Designing a minibinder for a bacterial oxoglutarate dehydrogenase inhibitor

The target is the oxoglutarate dehydrogenase inhibitor, a small bacterial protein. The binding site spans a helix near its N-terminus, several strands and nearby loops.

Target sequence: MSDNNGTPEPQVETTSVFRADLLKEMESSTGTAPASTGAENLPAGSALLVVKRGPNAGARFLLDQPTTTAGRHPESDIFLDDVTVSRRHAEFRINEGEFEVVDVGSLNGTYVNREPRNAQVMQTGDEIQIGKFRLVFLAGPAE

The starting binder has 78 residues in three helices: NTRDEEMALAWNILFLLQLILRRMPPEDVPAAIEAMREVFEDFLRSFPEEDREFFRRQFEKMVRRAEARAARRARARR

The predicted pose of the binder on its target:
């Protein structure tokens, strides 16, 4: 007597459903020409960094914590693995609905739209350079 | 180039998993993480061992953040 018909198979079907949903989300995210950004689908009060140039160009990082670290240290929230990046290079901070990048003592500096900054409130479209990595900032919906 | 594309893909999968976890009720997060672990491990099978170990660590960092967020959301409902 086969158990295939009598087994609800919730674990297998659940995994398959998650896999299918994940693949659909990946196709939507990678195969969609950016309808400008994709940031409009983010949770309110969050933002997106997209690697425009660098070893992992196309990678996306969610900004949804009060402080998100960036650097070459493996414990960094945004891990930028290149010798031009300091171990603790910069932080992305959320303050009262604003998103700020703060250089935290990097050797090579942090640049916003090609100008060196110790700290800068970011706006959608701003380009942040950390070592050889160039990231584009995209704000999600306001709360 | 192909490795750079695969690395970016792995990061983008982690990004999407974060969005999924953030959108769901906190009580569903533990089961979702376990299913995501299976899917992500399956995805990583094509990667060299050192890259697999690296992305396993990134996955577990994502899990810790999602659990902390779920706990805060549950506390805020009280």
């Amino acid at each position: 007597m086969s158990d295939n018909n009598g087994t609800p198979e919730p674990q297998v079907e659940t995994t398959s459903v998650f896999r299918a949903d994940l693949l659909k989300e990946m196709e939507s995210s990678t195969g969609t020409a950016p309808a400008s950004t994709g940031a409009e689908n983010l949770p309110a009060g969050s933002a997106l960094l997209v690697v425009k140039r660098g070893p992992n160009a196309g990678a996306r990082f969610l900004l949804d914590q009060p402080t998100t670290t960036a650097g070459r240290h493996p414990e960094s929230d945004i891990f930028l693995d290149d010798v031009t990046v300091s171990r603790r290079h910069a932080e992305f901070r959320i303050n009262e609905g604003e998103f700020e990048v703060v250089d935290v003592g990097s050797l090579n500096g942090t640049y916003v739209n090609r100008e060196p900054r110790n700290a800068q409130v970011m706006q959608t479209g701003d380009e942040i350079q950390i070592g050889k990595f160039r990231l584009v900032f995209l704000a999600g919906p306001a709360e | 180039n192909t490795r750079d594309e695969e690395m970016a893909l792995a990061w983008n999968i982690l990004f999407l998993l974060q969005l999924i976890l953030r959108r769901m009720p906190p009580e569903d997060v533990p089961a979702a993480i376990e299913a995501m672990r299976e899917v992500f491990e399956d995805f990583l099978r094509s990667f060299p061992e050192e890259d697999r170990e690296f992305f396993r660590r990134q996955f577990e960092k994502m899990v810790r953040r999602a659990e902390a967020r779920a706990a805060r959301r549950a506390r805020a409902r009280r």

Every structure and binding effect here is a computed estimate, not a measurement. Each design is made from, and compared with, the current lead, initially the starting binder.

1. Binder Ala32, in helix 2, grazes target Phe18. Does Ala32 to Met improve the predicted fit? No, computed binding is about unchanged. Methionine reaches target Thr14 and Phe18, but binder Ala35 loses Phe18 and binder Arg65 loses its salt bridge to target Asp64, so gains and losses may cancel.

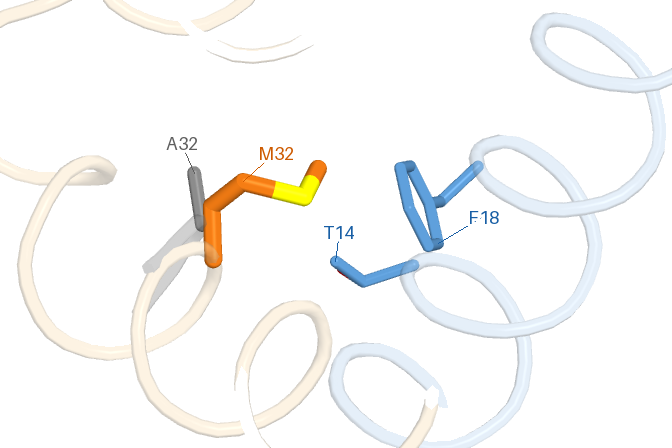
Ala32 to Met beside target Thr14 and Phe18, with the old side chain gray, the new one orange and target residues blue. Throughout, dashed lines are the polar contacts of just the one model drawn; the text follows the consensus of the predictions, so the two can differ.

2. Binder Met7, in helix 1, has no lasting target contact, while Val39, in helix 2, rests against target Arg19 and Leu22. Are Met7 to Pro and Val39 to Ala a predicted improvement? No, a regression. Ala39 touches target Phe18 instead. Reduced packing or proline's strain on the helix could be responsible.

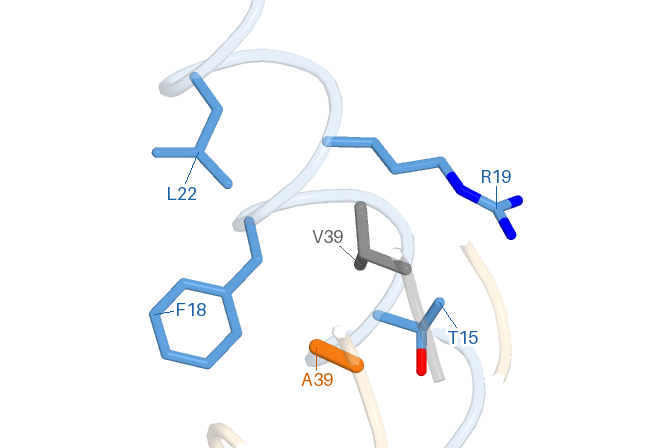
Val39 to Ala with target Thr15, Phe18, Arg19 and Leu22.

3. Binder Phe15, in helix 1, nestles among target Leu42, Leu48, Arg60, Phe61 and Leu62. Binder Arg65, in helix 3, bonds to target Asp64 and Gln65. Are Phe15 to Asp and Arg65 to Asn likely to hurt? Yes, predicted binding is far worse, with no reliable placement of the binder. Charge in a greasy pocket is a plausible cause, though both mutations may contribute.

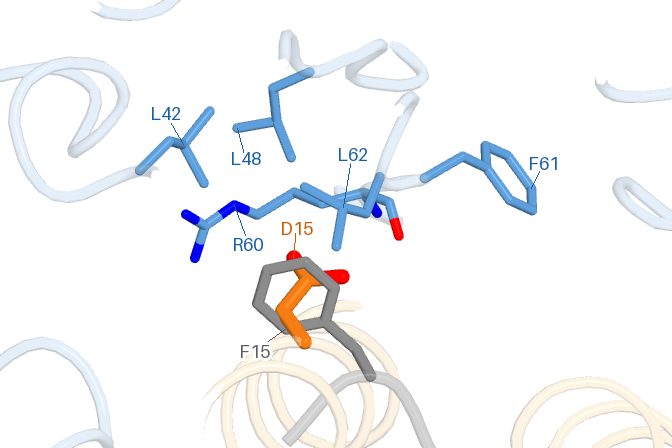
Phe15 to Asp with target Leu42, Leu48, Arg60, Phe61 and Leu62.

4. Does Phe15 to Glu, alone in that same binder position, outperform the current lead? No, it is predicted to underperform badly, and its position on the target is uncertain. Glutamate presumably cannot replace the ring's packing and is costly to shield from water.

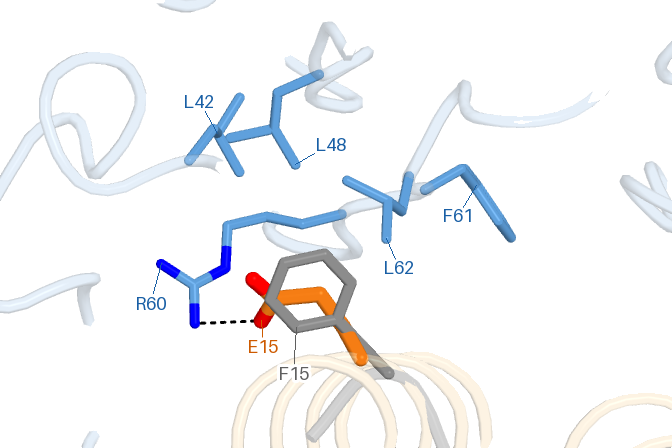
Phe15 to Glu with target Leu42, Leu48, Arg60, Phe61 and Leu62.

5. Binder Leu9, in helix 1, makes no consistent contact, and Asp42, in helix 2, forms a salt bridge with target Arg19. How does the binder compare after Leu9 to Phe and Asp42 to Arg? It is predicted to bind better and becomes the current lead. Phe9 lies against target Arg19, while Arg42 finds no steady partner. The ring's packing may outweigh the lost bridge, but neither mutation is tested alone.

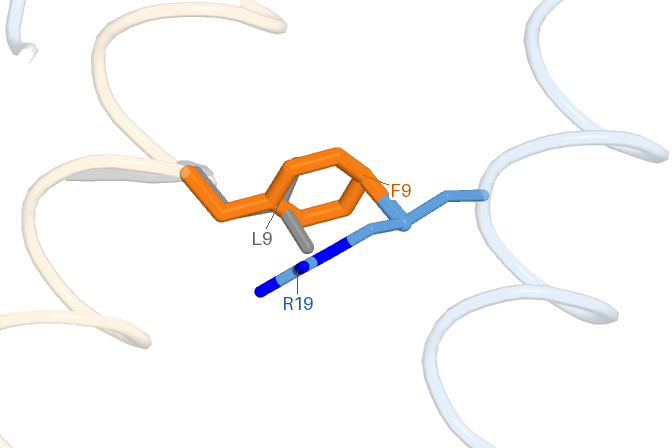
Leu9 to Phe beside target Arg19, with the old binder overlaid on the new pose.

6. Binder Ala8, in helix 1, touches target Asn56 and Ala59, and Phe15 occupies its pocket. Do Ala8 to Pro and Phe15 to Arg improve complementarity? No, predicted binding worsens sharply, and no dependable complex emerges. Positive charge seems as unwelcome here as negative, although proline may also disturb the helix.

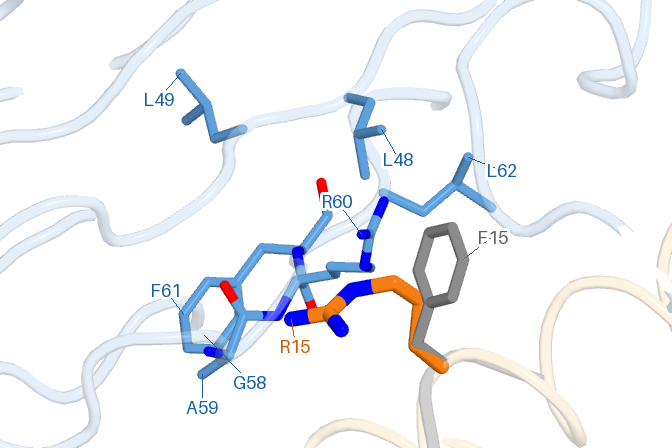
Phe15 to Arg, overlaid on the earlier pose, near target Leu48, Arg60, Phe61 and Leu62.

7. Binder Phe9 contacts target Arg19, and Leu19, in helix 1, meets target Leu42, Pro43 and Leu62. Are Phe9 to Glu and Leu19 to Tyr an improvement? No, a large predicted regression. Glu9 touches target Thr30 instead. Tyr19 hydrogen-bonds to the target Asn41 backbone but leaves Leu62, and binder Arg23 loses its own bond to Asn41. Either tyrosine's bulk or the missing Phe9 ring might explain this.

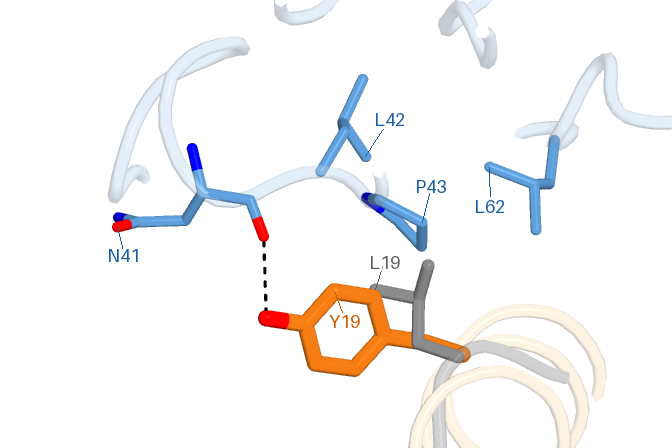
Leu19 to Tyr with target Asn41, Leu42, Pro43 and Leu62.

8. Is binder Leu19 to Val, on that same nonpolar patch, likely to hurt? No, it should actually help, and this design becomes the current lead. Valine keeps target Pro43 and Leu62 but gives up Leu42. The contacts do not explain the gain; perhaps a smaller side chain lets the helix settle more comfortably.

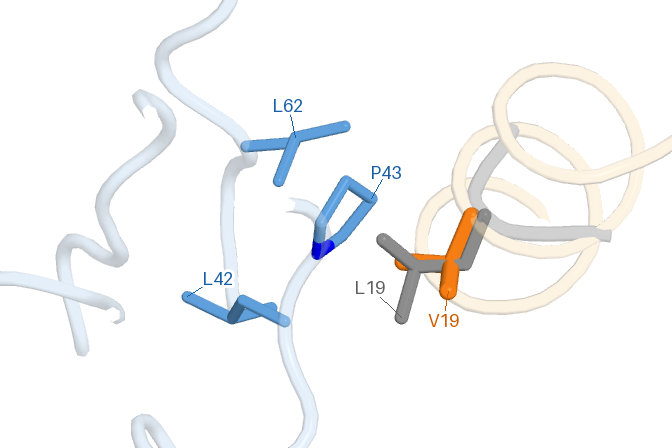
Leu19 to Val with target Leu42, Pro43 and Leu62, the old binder overlaid on the new pose.

9. In binder helix 2, Met36 leans on target Phe18 and Arg42 brushes target Gln11. Do Met36 to Val and Arg42 to Ser outperform the current lead? No, the two designs are predicted to perform alike. Neither new residue holds a contact, suggesting that the old ones contribute little.

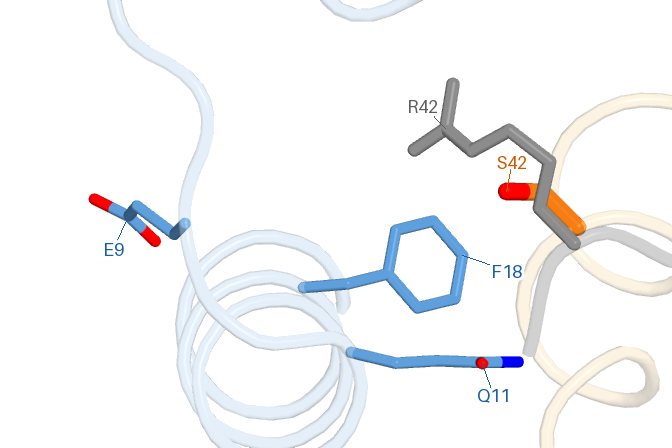
Arg42 to Ser with target Glu9, Gln11 and Phe18.

10. Binder Trp11, in helix 1, covers target Ala59, Phe61 and Phe79, beside Phe15 in its pocket. How does the binder compare after Trp11 to Arg and Phe15 to His? It is predicted to bind far worse, with no trustworthy pose. Both mutations put polar groups against a largely hydrophobic surface, which probably disfavors them.

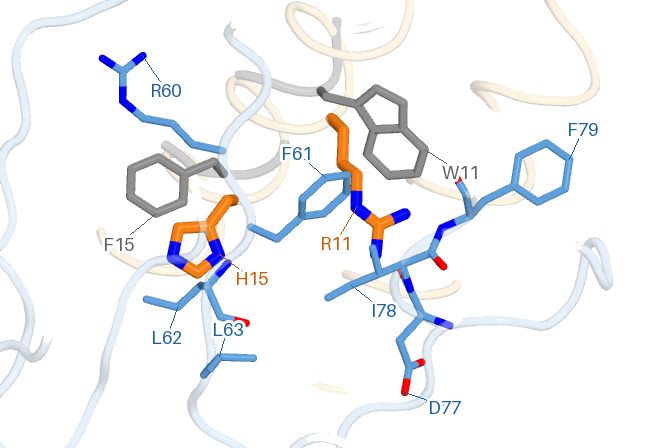
Phe15 to His and Trp11 to Arg, overlaid on the earlier pose, near target Arg60, Phe61, Leu62 and Phe79.

11. Binder Ala8 sits against target Asn56 and Ala59, while Arg42 only skims target Gln11. Do Ala8 to Ile and Arg42 to Leu improve the fit? No, modelled binding worsens greatly. Ile8 touches target Asn56 and Gly58, Leu42 has no stable contact, and the binder shifts. Isoleucine may be too bulky here, though the pairing leaves that uncertain.

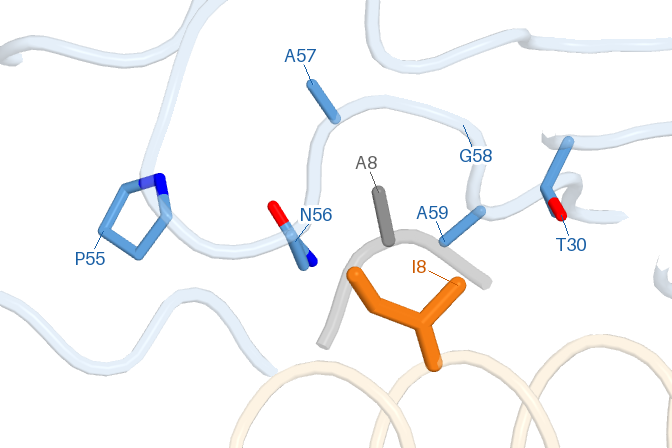
Ala8 to Ile with target Pro55, Asn56, Ala57, Gly58 and Ala59.

12. Binder Ala8 again meets target Asn56 and Ala59, and Ile20, in helix 1, hardly reaches target Leu22. Are Ala8 to Thr and Ile20 to Arg an improvement? Yes, a predicted improvement, and the new current lead. Thr8 hydrogen-bonds to target Asn56 and fits against Gly58 and Ala59. Arg20 lies along target Phe18 and Leu22 and forms salt bridges with Asp21 and Glu25. Both plausibly help by combining packing with a matching polar group.

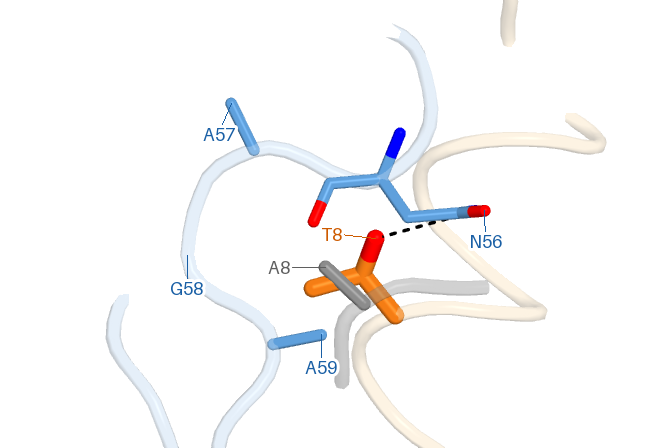
Ala8 to Thr with target Asn56, Ala57, Gly58 and Ala59.

13. Binder Thr2, in helix 1, has no regular partner, while Val39 now contacts target Arg19, Leu22, Leu23 and Met26. Are Thr2 to Glu and Val39 to Glu likely to hurt? No, the predicted interaction stays about the same. Glu2 remains free and Glu39 touches only target Phe18. The contacts do not explain why losing that packing costs so little.

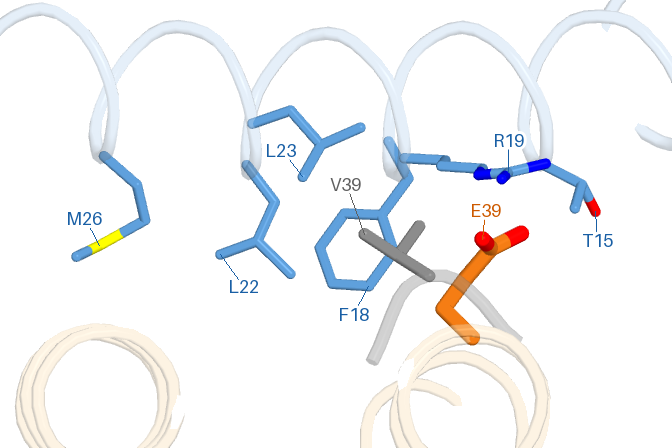
Val39 to Glu with target Phe18, Arg19, Leu22, Leu23 and Met26.

14. Binder Phe15 still sits among target Leu42, Leu48, Arg60, Phe61 and Leu62. Does Phe15 to Asp, by itself, outperform the current lead? No, it falls far short in the prediction, with no convincing placement. This mutation alone does the damage, probably by swapping a buried ring for a charge.

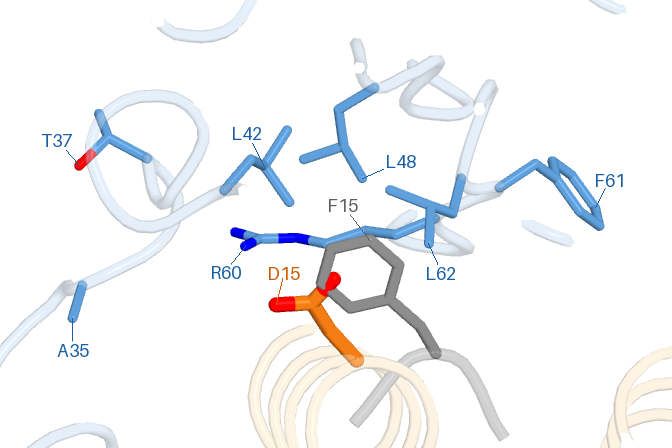
Phe15 to Asp near target Leu42, Leu48, Arg60, Phe61 and Leu62.

15. Early in binder helix 1, Asp4 makes a backbone hydrogen bond with target Asn56, and Glu6 has no steady contact. How does the binder compare after Asp4 to Arg and Glu6 to Lys? It is expected to bind comparably. Arg4 touches target Pro55, Lys6 stays free, and binder Thr8 loses Asn56. This edge of the interface seems tolerant of charge reversal.

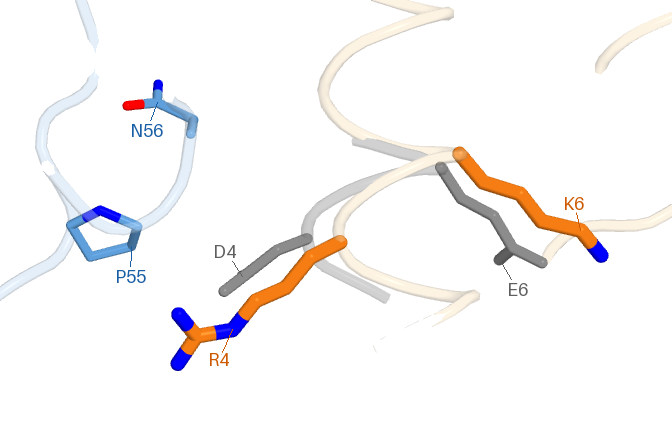
Asp4 to Arg and Glu6 to Lys with target Pro55 and Asn56.

16. Binder Asp4 bonds to target Asn56, and Leu16, midway along helix 1, presses on target Leu22 and Glu25. Do Asp4 to Arg and Leu16 to Pro improve complementarity? No, computed binding worsens markedly. Arg4 keeps the backbone bond, while Pro16 trades target Leu22 for Ser29. Since Arg4 is tolerated in design 15, proline is the likelier cause, as it breaks a helix's hydrogen bonding.

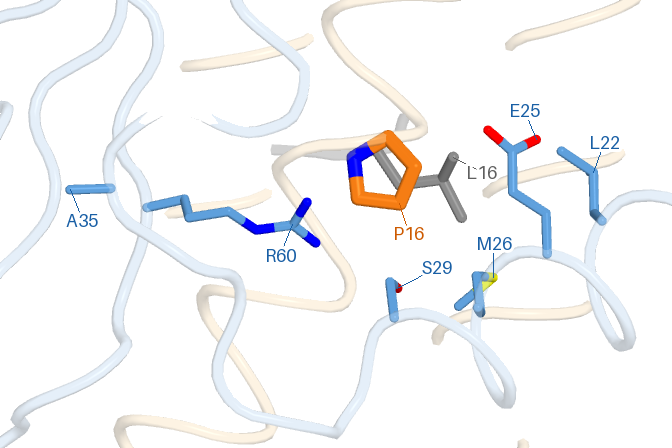
Leu16 to Pro near target Leu22, Glu25, Met26 and Ser29.

17. In binder helix 3, Lys61 bonds to the target Glu75 backbone and pairs with Asp77, while Arg69 pairs with target Asp64. Are Lys61 to Leu and Arg69 to Tyr an improvement? No, a large predicted regression, with the binder's position left uncertain. Removing both positive charges likely uncouples this helix from the target's acidic loops.

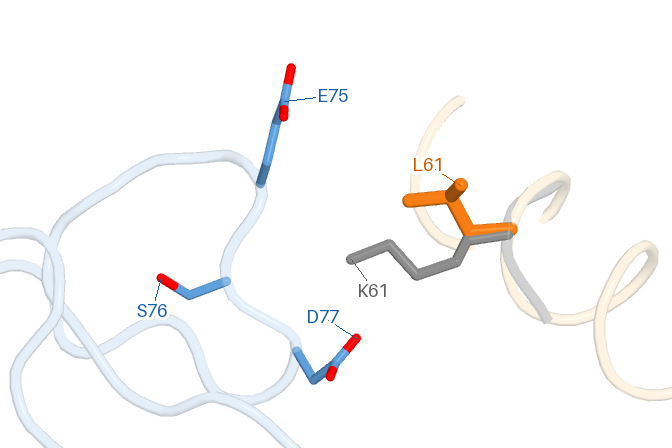
Lys61 to Leu, overlaid on the earlier pose, with target Glu75, Ser76 and Asp77.

The best overall is design 12, which carries Ala8 to Thr, Leu9 to Phe, Leu19 to Val, Ile20 to Arg and Asp42 to Arg. It is predicted to bind far better than the starting binder, with a confidently modelled interface.

Final sequence: NTRDEEMTFAWNILFLLQVRLRRMPPEDVPAAIEAMREVFERFLRSFPEEDREFFRRQFEKMVRRAEARAARRARARR

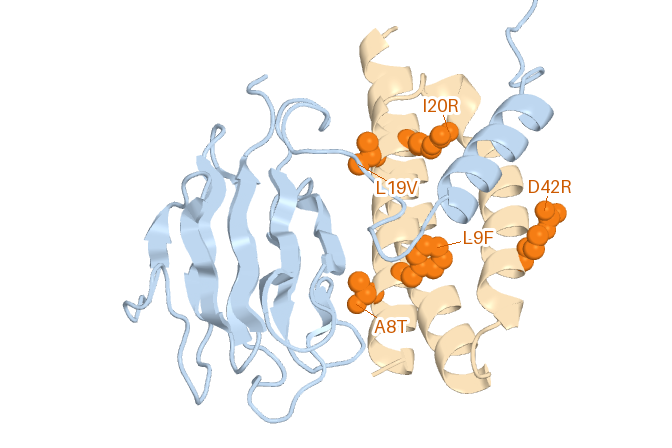
The final complex, with the target pale blue, the binder pale orange and side chains that differ from the start as orange spheres.

The predictions favor an unbroken first helix with a hydrophobic center. The clearest need is binder Phe15 among target Leu42, Leu48, Phe61 and Leu62. Binder position 19 prefers compact valine against target Pro43 and Leu62.

On evidence from paired mutations, they also favor binder Trp11 over target Phe61 and Phe79, Leu16 against target Leu22, and a ring at position 9, which ends up beside target Ser29 and Pro34. Around this core, they favor a small polar residue at binder position 8 near target Asn56, arginine at 20 facing target Asp21 and Glu25, and positive charges at 61 and 69 facing target Asp77 and Asp64.

They disfavor charged or polar residues at binder position 15, proline within the first helix and, less certainly, bulky side chains at 8 and 19.